Design review: a nanobody against quinol monooxygenase YgiN

This site on quinol monooxygenase YgiN from Cytophagales posed a mixed chemical problem. An exposed strand offered backbone hydrogen bonds, while the neighboring helices set leucine, isoleucine and aromatic side chains among lysines. A binder had to cover nonpolar surface while accommodating the charges around it. All structures and changes in binding described here were predicted by computation, and none was measured.

Target sequence: MALSTEQAFSQPKPQLVRMAQIVVDPAQLEAYNAALKEEIDASIRLEPGVLTLYAMSEKDNPTHITILEIYADSAAYKAHIQTPHFLKYKTGTKDMVTSLKLVETVPLIPGMKIKE

Starting nanobody: QVQLVESGGGLVQAGGSLRLSCAASGRTSRIYTIGWFRQAPGKEREIVGAIRWESGSTYYADSVRGRVTISRDYAQNTVYLQMNSLKPEDTAVYYCAALFAITEEPMEDEGEYDYWGQGTQVTVSS

Residues are numbered sequentially along each chain, not by an antibody scheme. The nanobody met the target mainly through CDR3, with a contribution from CDR1. Each variant was made from, and compared with, the working design, meaning the best one up to that point.

1. A101G removed the methyl group of the binder's Ala101, a CDR3 residue that rested against the target's Leu100 and Leu102. Computed binding went down sharply, and alanine was kept. The variant could not be placed on the target with confidence. Glycine may have both emptied a small nonpolar space and made the loop more flexible.

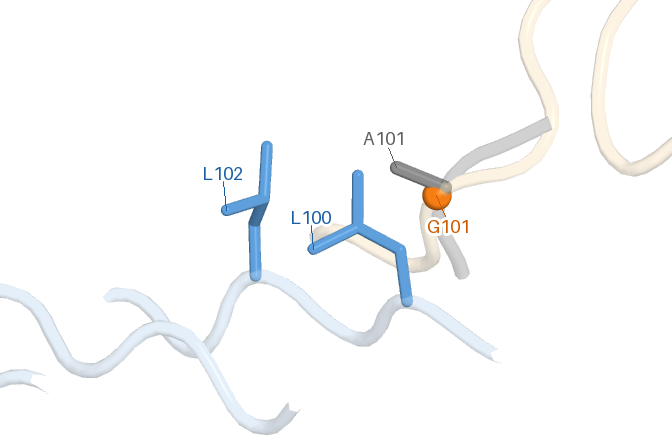
A101G beside target Leu100 and Leu102, with the old side chain in gray, the new in orange and target residues in blue. Dashes in these pictures mark polar contacts in a single prediction; only those that persist from model to model count as bonds in the text.

2. T103N put an amide in place of CDR3's Thr103, which lay against target Leu102. The replacement was predicted to be deleterious and was dropped. Asn103 only grazed target Leu102 and Glu104, although binder Glu112 gained a backbone hydrogen bond to target Lys90. The more polar asparagine was probably a poorer neighbor for leucine.

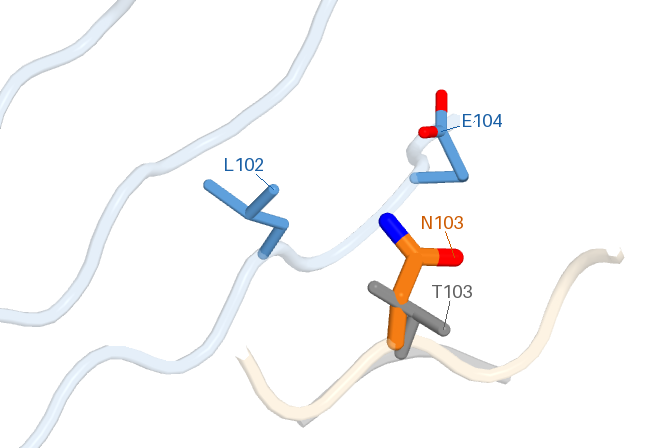
T103N with target Leu102 and Glu104.

3. F100Y added a hydroxyl to CDR3's Phe100, which covered target Val97, Thr98, Ser99 and Leu100. The predicted effect was neutral, so the working design stood. Tyr100 made only glancing contact with target Lys94 and Leu100. Binder Arg30 lost its hydrogen bond to the backbone of target Lys94 but met Thr98, and binder Asp109 settled against target Tyr77 and Ile81. These gains and losses may have cancelled out.

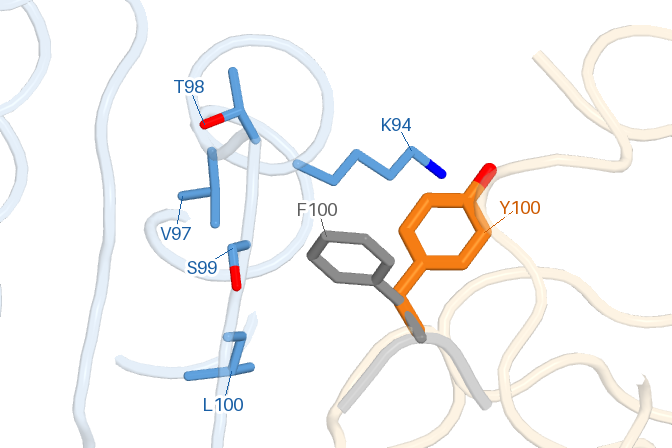
F100Y with target Lys94, Val97, Thr98, Ser99 and Leu100.

4. F100T exchanged the same ring, lying along target Val97 to Leu100, for a small branched side chain. This was computed to be favorable, and the variant became the working design. Thr100 itself hardly reached target Leu100, but binder Asp109 gained contact with target Ile81, binder Glu112 formed a salt bridge with target Lys90, and binder Tyr115 hydrogen-bonded to target Asp95. Removing the ring may have let the rest of CDR3 sit better against the helices.

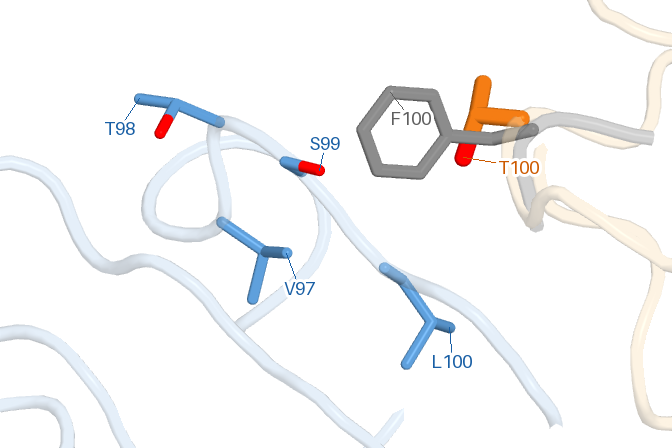
F100T with target Val97, Thr98, Ser99 and Leu100.

5. E112N shortened and neutralized CDR3's Glu112, which formed salt bridges with target Arg18 and Lys90 and a hydrogen bond with target Tyr77. It was predicted to be strongly deleterious and was not kept. Asn112 retained only the bond to Tyr77, and binder Asp109 lost its salt bridge to target Lys78. Either the missing charge in these basic surroundings or the shorter reach could have been responsible.

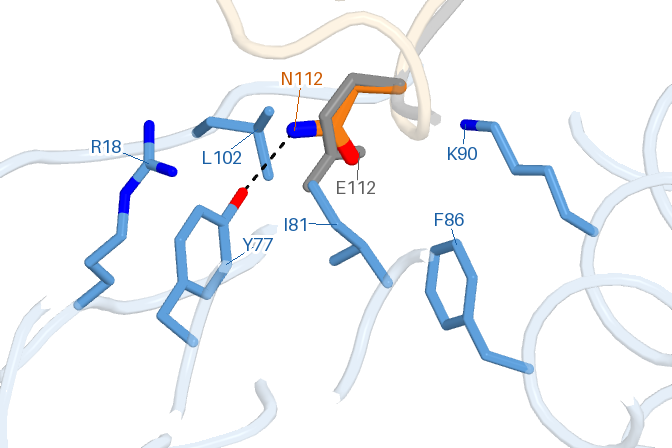
E112N with target Arg18, Tyr77, Lys90 and nearby residues.

6. A101V enlarged the binder's alanine next to target Leu100 and Leu102. Computed binding fell steeply, and Ala101 stayed. Valine still touched the leucines, and binder Glu105 reached target Glu104, but binder Thr103 left target Leu102 and binder Glu112 lost its salt bridges. The extra bulk probably shifted the loop. Together with the glycine result, this suggested a space sized for a methyl group.

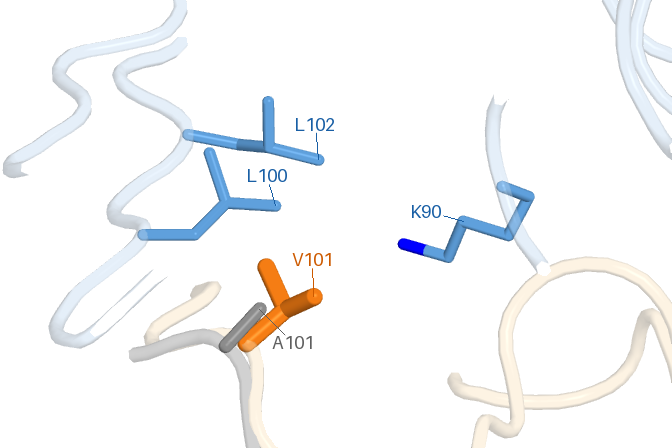
A101V with target Lys90, Leu100 and Leu102.

7. R30Y placed an aromatic ring in CDR1, where Arg30 hydrogen-bonded to the backbone of target Val97. The variant was computed to be highly unfavorable and was set aside. Tyr30 found no lasting contact with the target. Arginine carries hydrogen-bond donors at the end of a long, flexible chain, and a stiff phenol probably could not reach the same backbone carbonyl.

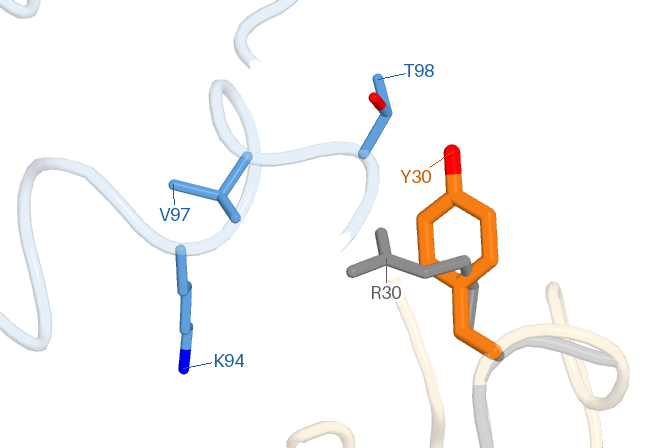
R30Y with target Lys94, Val97 and Thr98.

8. Y115F took the hydroxyl from CDR3's Tyr115, which leaned on target Lys94 and hydrogen-bonded to target Asp95. Computed binding was essentially unchanged, and the working design kept tyrosine. Phe115 stayed against Lys94 without the bond to Asp95. That bond therefore seemed to add little, perhaps because water could serve the aspartate equally well.

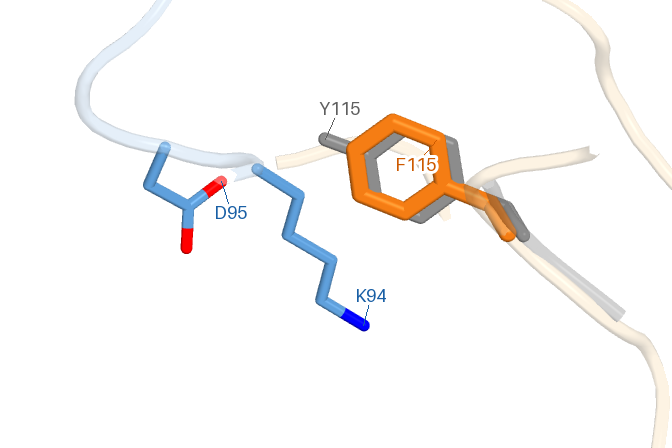
Y115F with target Lys94 and Asp95.

9. A101Y/D109K/G111Q/Y115Q altered four CDR3 residues. On the target, Ala101 had touched Leu100 and Leu102; Asp109 had met Tyr77 and Ile81 and paired with Lys78; Gly111 had brushed Ile81, Phe86 and Lys90; and Tyr115 had engaged Lys94 and Asp95. The combination was predicted to be severely deleterious and was discarded. No reliable binding geometry emerged. A tyrosine at the apparently cramped binder position 101 was a likely contributor, but the replacements could not be judged separately.

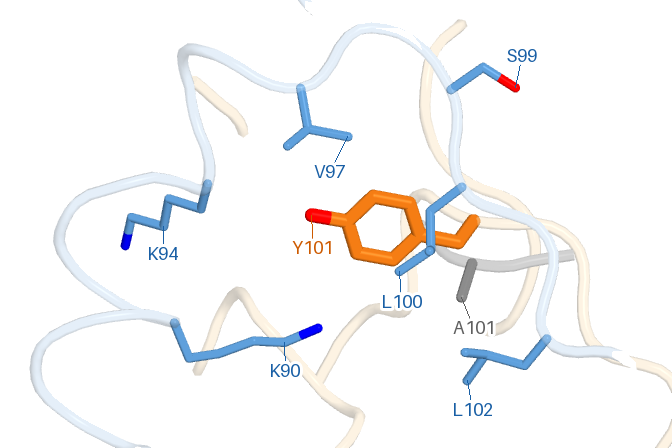
A101Y, with the variant laid onto the earlier design's pose, near target Lys90, Lys94, Leu100 and Leu102.

10. R30N substituted a short amide for the binder arginine that bonded to the backbone of target Val97. Computed binding went down markedly, so Arg30 remained. Like tyrosine, asparagine held no stable contact with the target. The ability to donate a hydrogen bond was apparently insufficient without arginine's length, its charge or both.

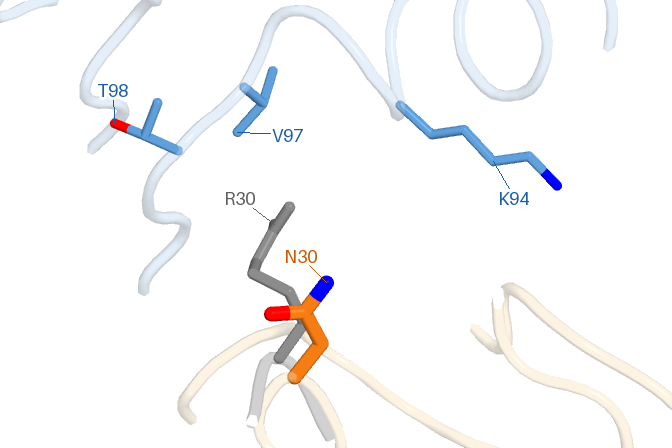
R30N with target Lys94, Val97 and Thr98.

11. I102M/D109L/E112R/Y115F changed CDR3 along both the strand and the helices. Binder Ile102 had paired backbones with target Leu100 and Leu102 and touched Lys101. Binder Asp109 had contacted target Tyr77, Lys78 and Ile81; binder Glu112, target Arg18, Tyr77 and Lys90; and binder Tyr115, target Lys94 and Asp95. The set was computed to be very unfavorable and was not adopted. Met102 preserved the strand pairing, Leu109 kept its neighbors without the salt bridge, and Phe115 held only target Lys94. Arg112 bonded to target Glu69 and Tyr77 and lay against Phe86 and Leu102, but came close to the target's positive Arg18 and Lys90. Repulsion there was a plausible, unisolated cause, despite a new salt bridge from binder Glu108 to Arg18.

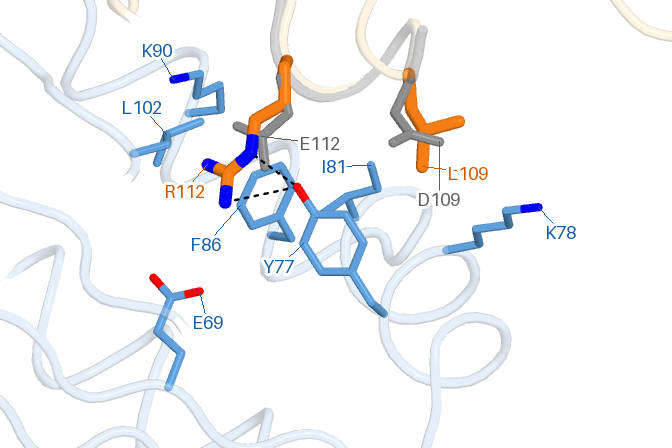
E112R and D109L with target Glu69, Tyr77, Lys78, Ile81, Phe86 and Lys90.

12. D109Y introduced a ring where the binder's aspartate touched target Tyr77 and Ile81 and formed a salt bridge with Lys78. Computed binding went up, and Tyr109 entered the working design. It lay against the same target residues, while binder Glu105 gained contact with target Glu104 and binder Glu112 with target Ile81. Binder Thr103 parted from target Leu102, and Glu112 lost its salt bridges. Broader nonpolar contact on the helix probably outweighed these losses, which also implied that the ion pairs were dispensable in this setting.

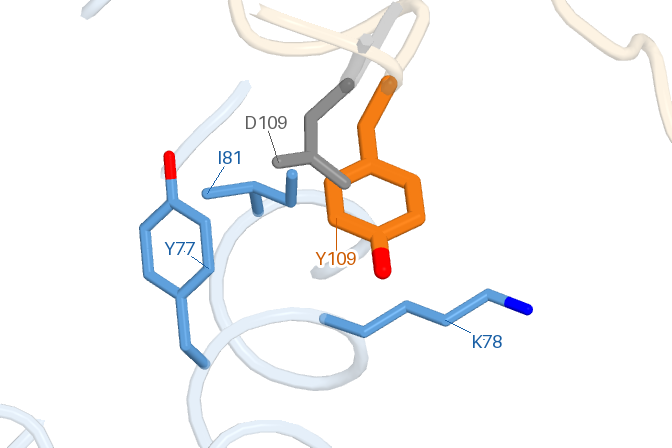
D109Y with target Tyr77, Lys78 and Ile81.

13. I102E/E108L/E110P/G111P replaced the binder's strand-pairing Ile102, two CDR3 glutamates with no persistent target contact, and Gly111, which skimmed target Ile81, Phe86, Leu87 and Lys90. The variant was predicted to be beneficial, and all four replacements were carried forward. Glu102 kept the backbone pairing and the contact with target Lys101, while Leu108 and Pro110 found no steady partner. Pro111 nestled against target Ile81 and Leu87, and binder Asp114 gained packing and a backbone hydrogen bond with target Lys94. The prolines may have stiffened the loop, with Pro111 also covering nonpolar surface, but no single replacement could be credited.

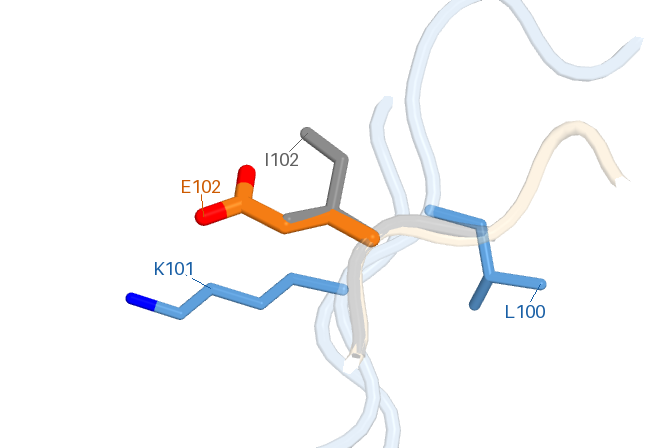
I102E with target Leu100 and Lys101.

14. E102R reversed the charge of binder Glu102, which lay beside target Lys101 and shared backbone hydrogen bonds with target Leu100 and Leu102. The reversal was predicted to be neutral, and glutamate was retained. Arg102 made the same contacts, although binder Asp114 no longer packed against target Lys94. This position appeared to work through its backbone, with little regard for side-chain charge.

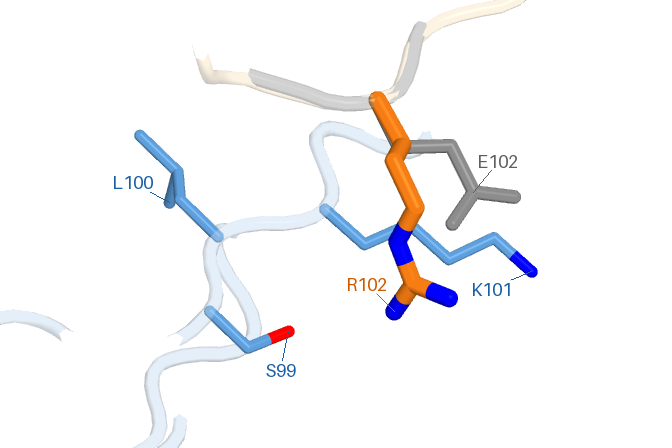
E102R with target Ser99, Leu100 and Lys101.

15. R30Q/T100Y/P111W/D114E involved both contacting loops. Binder Arg30 had bonded to target Val97, binder Thr100 had grazed target Leu100, and binder Pro111 had covered target Ile81 and Leu87. Binder Asp114 had formed a salt bridge with target Lys90 and engaged Lys94. Computed binding dropped far below that of the working design, which was kept. With no trustworthy placement, contacts could not explain the result. Losing Arg30 was a reasonable suspect given its earlier replacements, as was crowding by tryptophan.

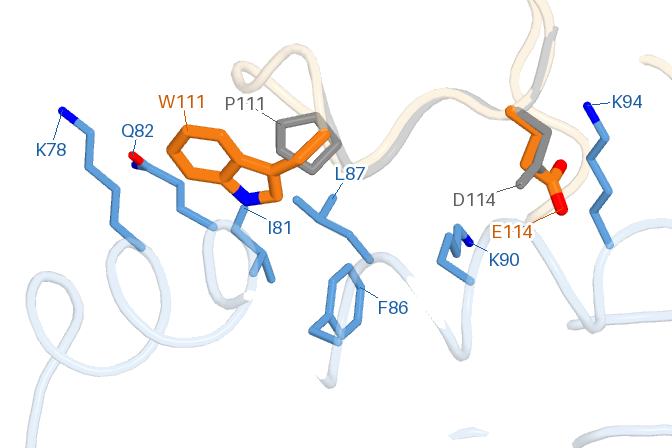
P111W and D114E, with the variant laid onto the earlier design's pose, near target Ile81, Leu87, Lys90 and Lys94.

16. A101I/M107V/P111I/D114Q was confined to CDR3. On the target, Ala101 had rested on Leu100 and Leu102, Met107 had lightly touched Arg18 and Leu102, Pro111 had met Ile81 and Leu87, and Asp114 had held Lys90 and Lys94. The variant was computed to be strongly unfavorable and went no further. Its position on the target was uncertain. Isoleucine probably overfilled the alanine's space, as valine had seemed to, though removing the proline or the acid may also have mattered.

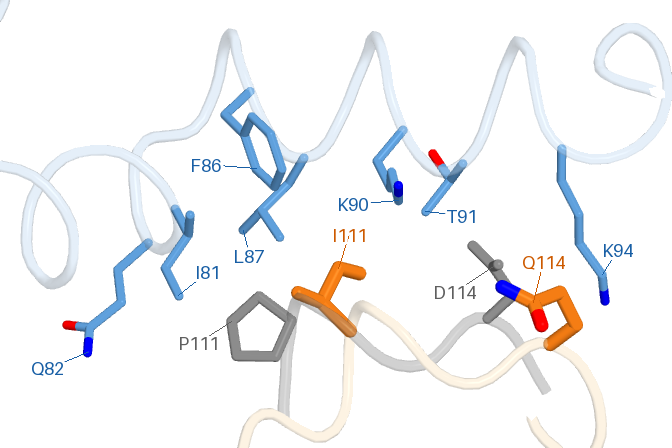
P111I and D114Q with target Ile81, Phe86, Leu87, Lys90 and Lys94.

17. Y115I put a branched aliphatic side chain in place of the binder tyrosine that contacted target Lys94 and Asp95. It was predicted to be deleterious, and Tyr115 stayed. Ile115 scarcely reached Lys94. The binder also lost packing from Gln1 to target Asp95 and from Asp114 to target Lys94, along with Arg30's bond to target Val97. Since phenylalanine had been tolerated, a flat ring along the lysine's hydrocarbon chain seemed to be the useful feature.

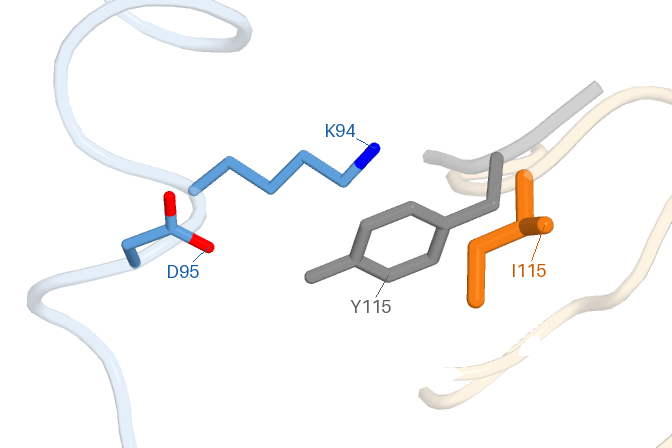
Y115I with target Lys94 and Asp95.

The best design overall was variant 13, which differed from the start by F100T/I102E/E108L/D109Y/E110P/G111P. Its predicted binding was far better than that of the starting nanobody, and its interface was modelled with confidence.

Final sequence: QVQLVESGGGLVQAGGSLRLSCAASGRTSRIYTIGWFRQAPGKEREIVGAIRWESGSTYYADSVRGRVTISRDYAQNTVYLQMNSLKPEDTAVYYCAALTAETEEPMLYPPEYDYWGQGTQVTVSS

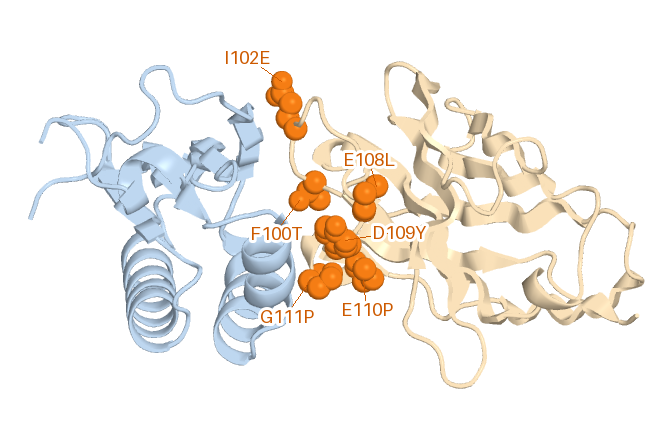
The whole final complex, with the target in pale blue, the binder in pale orange and side chains that differ from the start as orange spheres.

Along the target's strand, the predictions favored a binder with alanine at 101 against target Leu100 and Leu102, followed by backbone pairing from binder position 102, where either charge was tolerated. Threonine was preferred to an aromatic residue at binder position 100 and to asparagine at 103. In CDR1, they favored Arg30 reaching the backbone of target Val97.

On the helices, the predictions favored binder Tyr109 over target Tyr77, Lys78 and Ile81, binder Glu112 bonded to target Tyr77, and an aromatic ring at binder position 115 against target Lys94. Binder Pro111 beside target Ile81 and Leu87, and binder Asp114 beside target Lys90 and Lys94, belonged to the best interface but were never tested alone.

The computed results argued against shrinking or enlarging the binder's Ala101, replacing Arg30, removing the ring at 115, or giving up the acid at 112 near the target's basic residues. Predicted gains came with closer nonpolar contact around target Ile81, in one case at the cost of salt bridges.